Engineer: The target is a phage gp6-like head-tail connector protein from Rhodobacterales: MVALVQLEETKLALRVWHDDDDIDLSGIIEAASEAVIDYLDTRAESYLTFDSGGDIASESSVPEKIKRATMIVCQHLYEPDDDAKMGPGGLPHRAEMLLYRLADPPLA

The starting antibody Fv, numbered sequentially along each chain, is: VH: QVQLQQSGPRLVRPSQTLSLTCAISGDSVSNSLFMWSWIRQSPSRGLEWLGRTLMVYEVLNDYAVSVKSRITVNPDTSRNQFTLQLNSVTPEDTALYYCARDFFDRSGSGPYFDYWGQGTLVTVSS VL: QSALTQPASVSGSPGQSITISCTGTSSDVMKYNYVSWYQQHPDKAPKVLLYEVSKRASGVSSRFSGSKSGNTASLTISGLQAEDQADYHCSSLLNKYEIVFGGGTKLTVL

Structure prediction before any mutation:
Amino acid sequence: MVALVQLEETKLALRVWHDDDDIDLSGIIEAASEAVIDYLDTRAESYLTFDSGGDIASESSVPEKIKRATMIVCQHLYEPDDDAKMGPGGLPHRAEMLLYRLADPPLA
Amino acid sequence: QVQLQQSGPRLVRPSQTLSLTCAISGDSVSNSLFMWSWIRQSPSRGLEWLGRTLMVYEVLNDYAVSVKSRITVNPDTSRNQFTLQLNSVTPEDTALYYCARDFFDRSGSGPYFDYWGQGTLVTVSS
Amino acid sequence: QSALTQPASVSGSPGQSITISCTGTSSDVMKYNYVSWYQQHPDKAPKVLLYEVSKRASGVSSRFSGSKSGNTASLTISGLQAEDQADYHCSSLLNKYEIVFGGGTKLTVL
Repeated sequence: MVALVQLEETKLALRVWHDDDDIDLSGIIEAASEAVIDYLDTRAESYLTFDSGGDIASESSVPEKIKRATMIVCQHLYEPDDDAKMGPGGLPHRAEMLLYRLADPPLA
Repeated sequence: QVQLQQSGPRLVRPSQTLSLTCAISGDSVSNSLFMWSWIRQSPSRGLEWLGRTLMVYEVLNDYAVSVKSRITVNPDTSRNQFTLQLNSVTPEDTALYYCARDFFDRSGSGPYFDYWGQGTLVTVSS
Repeated sequence: QSALTQPASVSGSPGQSITISCTGTSSDVMKYNYVSWYQQHPDKAPKVLLYEVSKRASGVSSRFSGSKSGNTASLTISGLQAEDQADYHCSSLLNKYEIVFGGGTKLTVL
């Protein structure tokens, strides 16, 4: 189970002051983390350290831009905004603005 | 032990910008577990929460609707402080201004203010 | 006018118990159990007494207790002492992002 951000920080960033949604938020963090890793594709290992199970290694330091993009995806999944602009990679536009220079470009 | 030390001018002219600084010791403005607020107090309105800043991989802000068009709260990680800017002040902005740390209980309780600065009386007059 | 209403003043004699109320002006205020109480002596910053309606902050005497029923929270001070003479403020969430304070209550110990 991969997580690029922690539940405690996610609750603060989303102003979720209660613990009623902790299970849902944990699932959202997983989904958002997988989506960001998929967007980075072959470059994910340049920025992230994975253990043998495919999870983020306990000693890894996830870069702040990647955490911020993951948090934007978490916000979108938790409180969808139908008017939110989506990027061509399937993530919210604001998240793709943080990630596009980290990912390998497609075709010219 | 956390301490909040305020500084800034105490007299501001109408239409100018009120600017105050809150220096933090014993904690970090970038600590992703805490939020940093400005609150003011006047005889006519009592305590009035103005806004906050928090850093969870980016700077986030929440502002009271009554001042949202005029307020900016910014963290400064290099000096471990946060600032208040309130634009276009009038005499109604005369108050005792406090900075405070918002503490969020891990059990999911809403925030409360566990450390406060000493207060700065700001007078807005011609 | 604040969205939280407190009495302007209350008084009591040493050893008595007193209660200070804090009532939301709409159902959206006080919707959740996010009420906190602050004590403020003259020329001092407020100091937190209670949070989450009834939980005492570190170092706060068990003489201070809190409760909430419907749209009204209450701070009770038992065994009233001279040093309890101060202003008392309640606070709650106005909405997801904003915090509101009551108008404050001046406690006089007779």

How does it sit?

Analyst: Every structure here is computed, and every verdict on binding comes from a prediction rather than a measurement. Heavy-chain CDR-H2 lies against the target's helices, with Val56 on target Glu9, Leu12 and Ala13. Target Trp17, in a loop, is surrounded by heavy-chain Met35, Phe104 and Pro111 and light-chain Tyr34 and Leu93. Salt bridges join heavy-chain Asp62 to target Arg15, and light-chain Lys96 to target Glu79.

Engineer: What does heavy-chain S109P do in CDR-H3?

Analyst: It is predicted to weaken binding. Serine only grazes target Trp17, yet the mutant has no reliable pose. Proline may constrain the loop's backbone unfavorably.

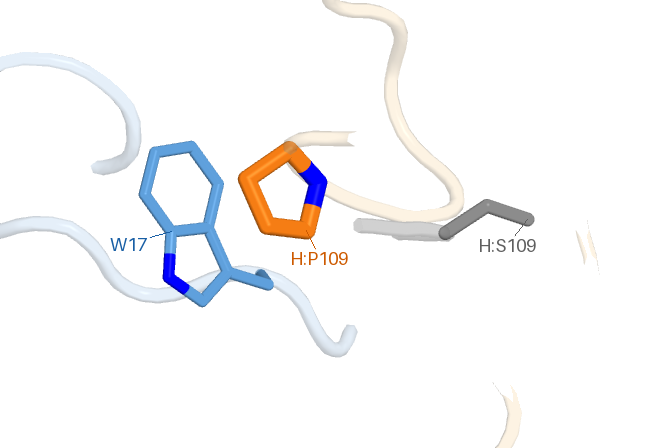
Heavy-chain S109P overlaid on the parent's pose near target Trp17, with the old side chain gray, the new one orange and target residues blue. The close-ups each come from a single predicted structure, whose polar contacts are dashed; the text counts only contacts that most of the models share.

Engineer: And heavy-chain Y57W, in CDR-H2?

Analyst: That ranks lower than the parent. Tyrosine hydrogen-bonds to target Glu9 and packs against Lys67, Arg68 and Met71. Tryptophan's placement is uncertain, but its larger ring and missing hydroxyl may suit this site poorly.

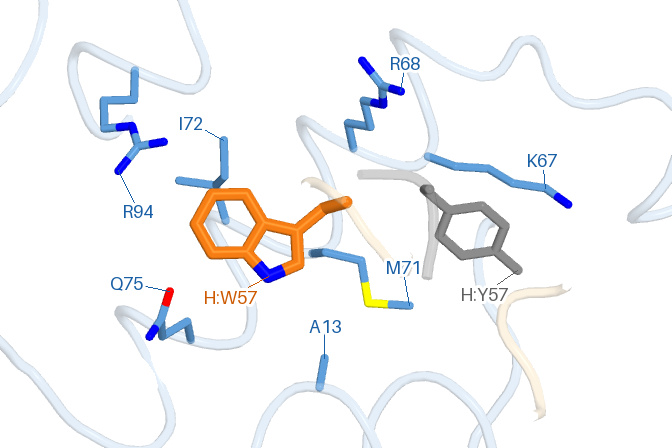
Heavy-chain Y57W with target residues including Lys67, Arg68 and Met71.

Engineer: What about heavy-chain G108L, in CDR-H3?

Analyst: It scores level with the parent, which stays. Glycine's backbone hydrogen bond to target His18 gives way to leucine packing against target Lys11 and Asp19, while light-chain Tyr34 gains a hydrogen bond to target Trp17's backbone. These changes may cancel out.

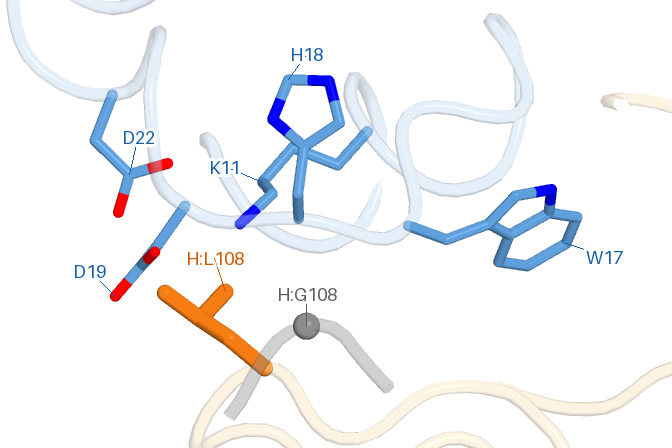
Heavy-chain G108L with target Lys11, Trp17, His18, Asp19 and Asp22.

Engineer: How does heavy-chain Y57N fare?

Analyst: It is expected to be a much weaker binder, and cannot be placed with confidence. Asparagine can hydrogen-bond, but is probably too small to replace the ring's packing across the target helices.

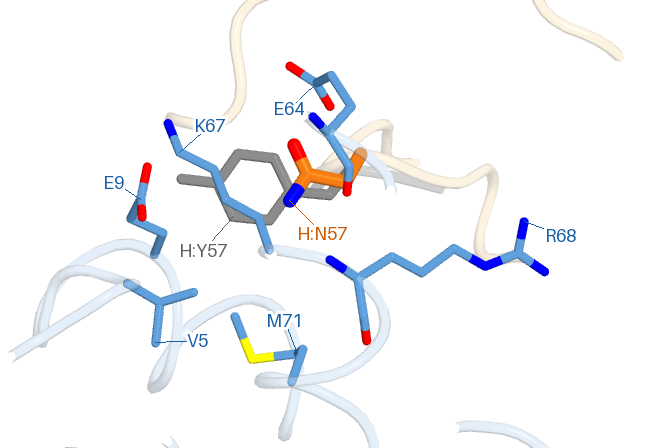
Heavy-chain Y57N overlaid on the parent's pose near target Glu9, Lys67, Arg68 and Met71.

Engineer: What happens with heavy-chain S109E?

Analyst: This substitution is predicted to strengthen binding, and the mutant becomes the parent. Glutamate brushes target His18 as well as Trp17, and heavy-chain Phe104 gains packing against target Lys11. Such light contact explains little by itself, so the loop may be settling differently.

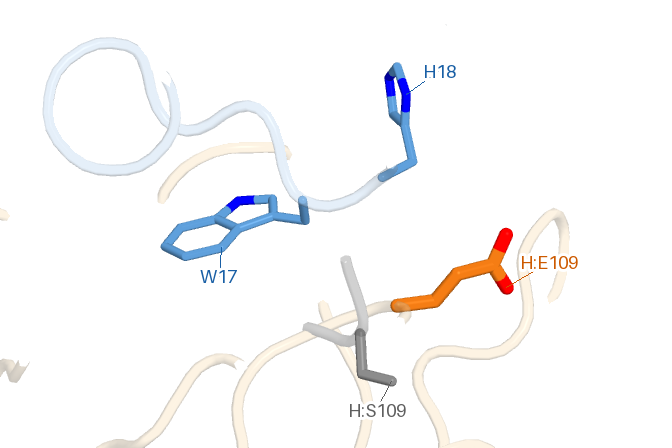
Heavy-chain S109E with target Trp17 and His18.

Engineer: And heavy-chain E58Q, in CDR-H2?

Analyst: It scores far below the new parent. Both side chains rest against target Arg68, though heavy-chain Leu60 loses contact with target Arg15. The negative charge probably matters near target Arg68 and Arg94: glutamate bridges to both in the starting design, although not in this parent.

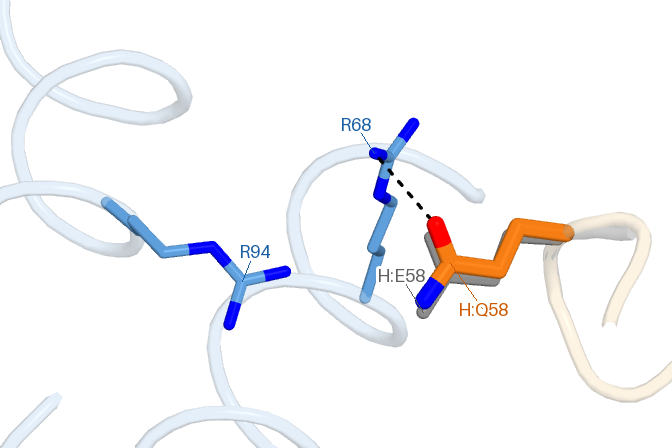
Heavy-chain E58Q with target Arg68 and Arg94.

Engineer: In the same loop, what does heavy-chain V56N do?

Analyst: It is predicted to weaken binding sharply. Valine fits against target Glu9, Leu12 and Ala13, whereas the mutant finds no dependable pose. A polar amide is plausibly a poor match for this largely nonpolar patch.

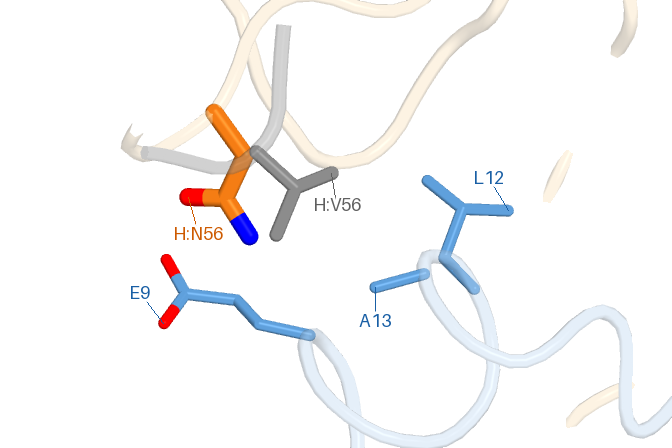
Heavy-chain V56N overlaid on the parent's pose near target Glu9, Leu12 and Ala13.

Engineer: And heavy-chain L60R, further along?

Analyst: That ranks far lower, with its placement unresolved. Leucine lies against target Ala13 and Arg15, so arginine would presumably bring two positive charges together while giving up hydrophobic packing.

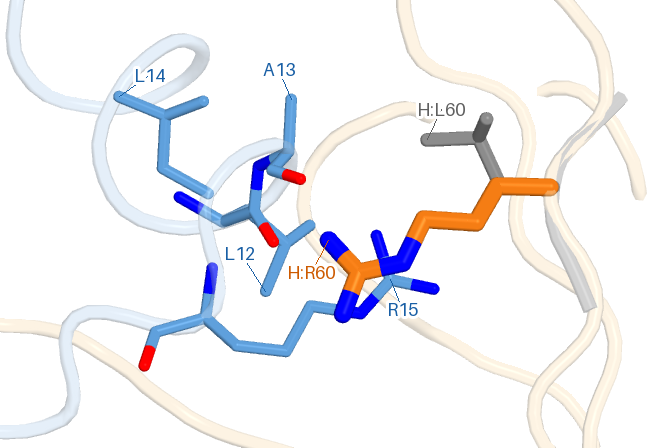
Heavy-chain L60R overlaid on the parent's pose near target Leu12, Ala13, Leu14 and Arg15.

Engineer: Back in CDR-H3, how about heavy-chain G110I?

Analyst: The mutant is expected to be a far weaker binder. Glycine makes a backbone-to-backbone hydrogen bond with target Trp17. No trustworthy pose emerges with isoleucine, whose branched side chain may prevent that close approach.

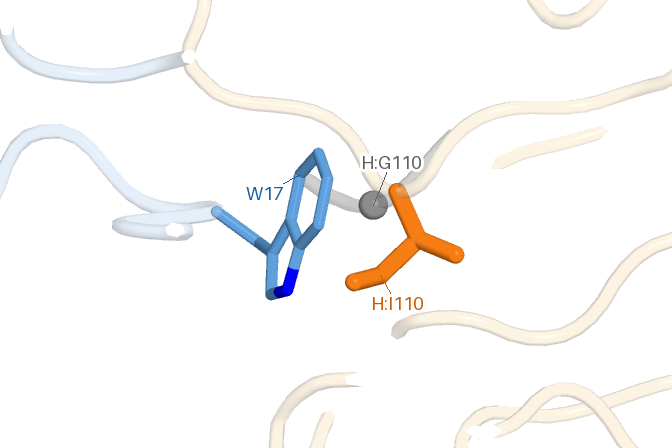
Heavy-chain G110I overlaid on the parent's pose near target Trp17.

Engineer: What does heavy-chain F104W do in that loop?

Analyst: It scores far below the parent. Phenylalanine contacts target Lys11 and Trp17. The mutant's arrangement is uncertain, but the larger ring may not fit there.

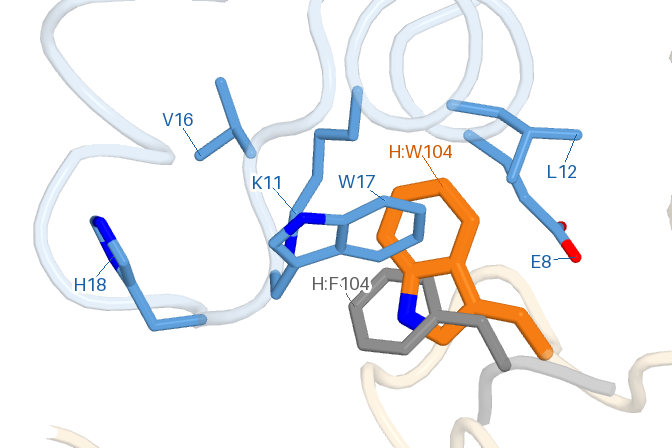
Heavy-chain F104W overlaid on the parent's pose near target Lys11, Leu12, Val16 and Trp17.

Engineer: And heavy-chain F104S?

Analyst: It too ranks much lower, without a reliable pose. Serine probably leaves the ring's space unfilled. Together, the two substitutions suggest a site sized for phenylalanine.

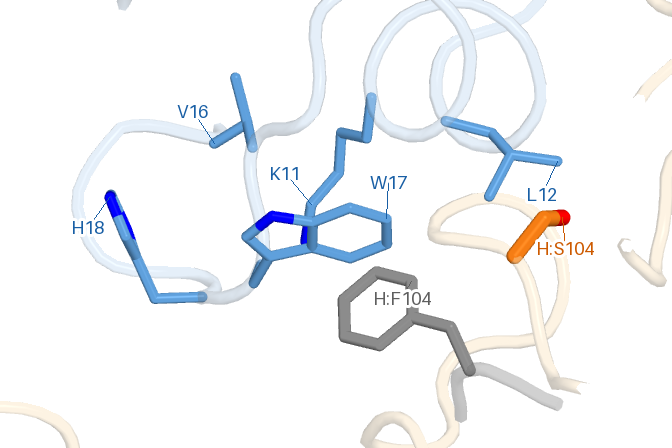
Heavy-chain F104S overlaid on the parent's pose near target Lys11, Leu12, Val16 and Trp17.

Engineer: What about light-chain N33D, in CDR-L1?

Analyst: It is predicted to weaken binding. Neither residue touches the target consistently, and light-chain Tyr34 actually gains packing against target His18 and a hydrogen bond to its backbone. The contacts do not explain this result.

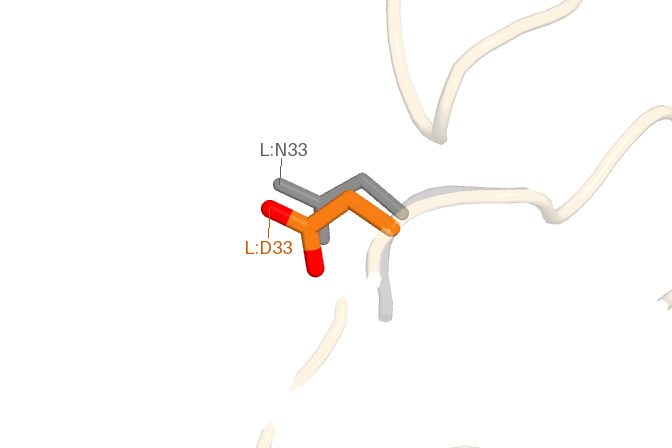
Light-chain N33D, with no target residue close enough to draw.

Engineer: How does heavy-chain Y57W fare on the parent carrying heavy-chain S109E?

Analyst: It ranks far lower. Tryptophan keeps contact with target Val5, Glu9, Lys67 and Met71 and adds Glu64, but loses the Glu9 hydrogen bond and the Arg68 packing. Heavy-chain Phe104 also loses target Lys11. Aromatic bulk alone apparently cannot replace tyrosine.

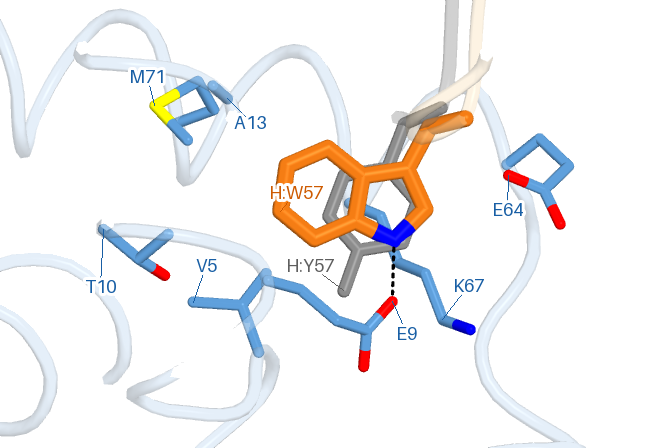
Heavy-chain Y57W with target residues including Val5, Glu9, Glu64, Lys67 and Met71.

Engineer: And light-chain Y32R, in CDR-L1?

Analyst: This mutant is expected to be a stronger binder and becomes the parent. Tyrosine has no lasting target contact, whereas arginine lies against target His18 and forms a salt bridge with Asp20, a likely source of the gain. Heavy-chain Phe104 and Glu109 also gain packing against target Val16 and His18 respectively, while heavy-chain Val56 loses target Leu12.

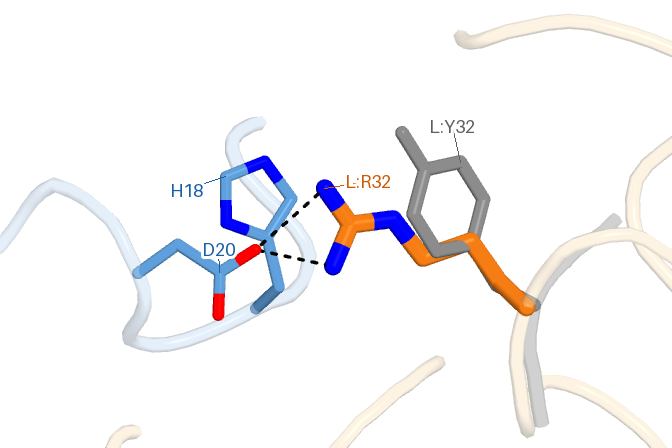
Light-chain Y32R with target His18 and Asp20.

Engineer: What does heavy-chain R106S do in CDR-H3?

Analyst: It scores above the parent and is carried forward. Serine keeps the contact with target Glu8 and the backbone hydrogen bond to Lys11. Arginine's packing against target Lys11 disappears, as does that of heavy-chain Ser32 against target Glu9. Those losses hardly explain a gain, but removing a positive charge beside the lysine may help.

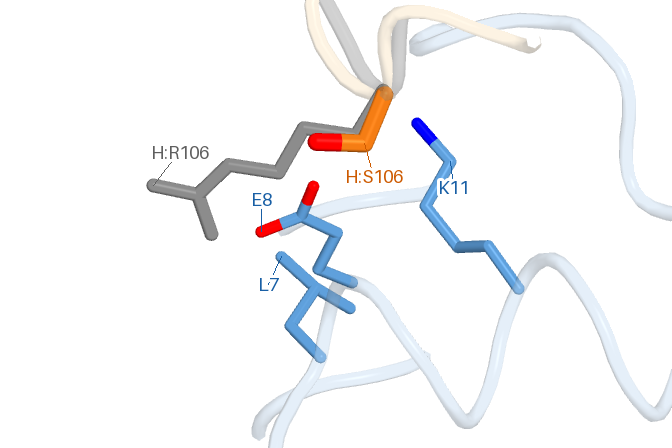
Heavy-chain R106S with target Leu7, Glu8 and Lys11.

Engineer: And heavy-chain G110L?

Analyst: It is predicted to weaken binding greatly, so the parent stays. As with isoleucine, no convincing pose appears, again suggesting that the backbone bond to target Trp17 leaves little room for bulk.

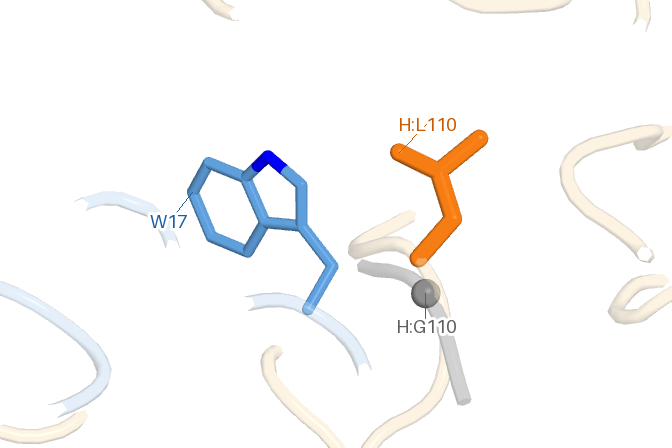
Heavy-chain G110L overlaid on the parent's pose near target Trp17.

Engineer: Which design ranks highest overall?

Analyst: The one carrying heavy-chain S109E and R106S with light-chain Y32R. It ranks far above the start, with a confidently predicted interface: VH: QVQLQQSGPRLVRPSQTLSLTCAISGDSVSNSLFMWSWIRQSPSRGLEWLGRTLMVYEVLNDYAVSVKSRITVNPDTSRNQFTLQLNSVTPEDTALYYCARDFFDSSGEGPYFDYWGQGTLVTVSS VL: QSALTQPASVSGSPGQSITISCTGTSSDVMKRNYVSWYQQHPDKAPKVLLYEVSKRASGVSSRFSGSKSGNTASLTISGLQAEDQADYHCSSLLNKYEIVFGGGTKLTVL

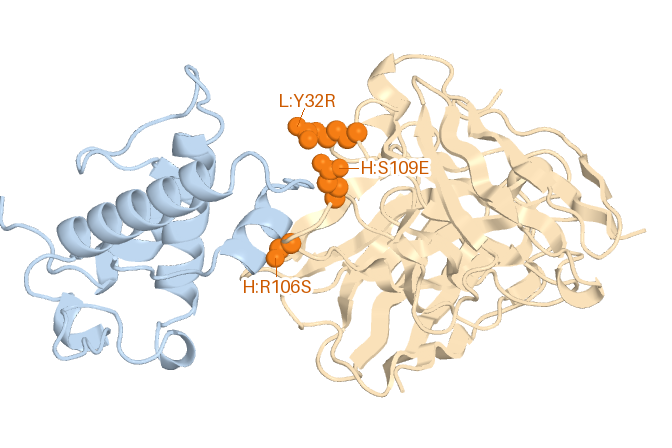
The final complex, with the target pale blue, the binder pale orange and side chains that differ from the start as orange spheres.

Engineer: So what does this target want from a binder?

Analyst: On the target's helices, the predictions favor heavy-chain Tyr57 for packing and hydrogen bonding, nonpolar heavy-chain Val56 and Leu60, and acidic heavy-chain Glu58 near target Arg68 and Arg94. Around target Trp17, they favor a hydrophobic enclosure including heavy-chain Phe104, with heavy-chain Gly110 letting the backbones meet. At the edges, they prefer light-chain Arg32 facing target Asp20, heavy-chain Glu109 beside target His18, and small heavy-chain Ser106 beside target Lys11.

In the heavy chain, they argue against resizing the rings at 57 and 104, making 56 polar, neutralizing 58, or placing positive charge at 60, proline at 109 or bulk at 110. Aspartate at light-chain 33 is also disfavored, even without a steady target contact.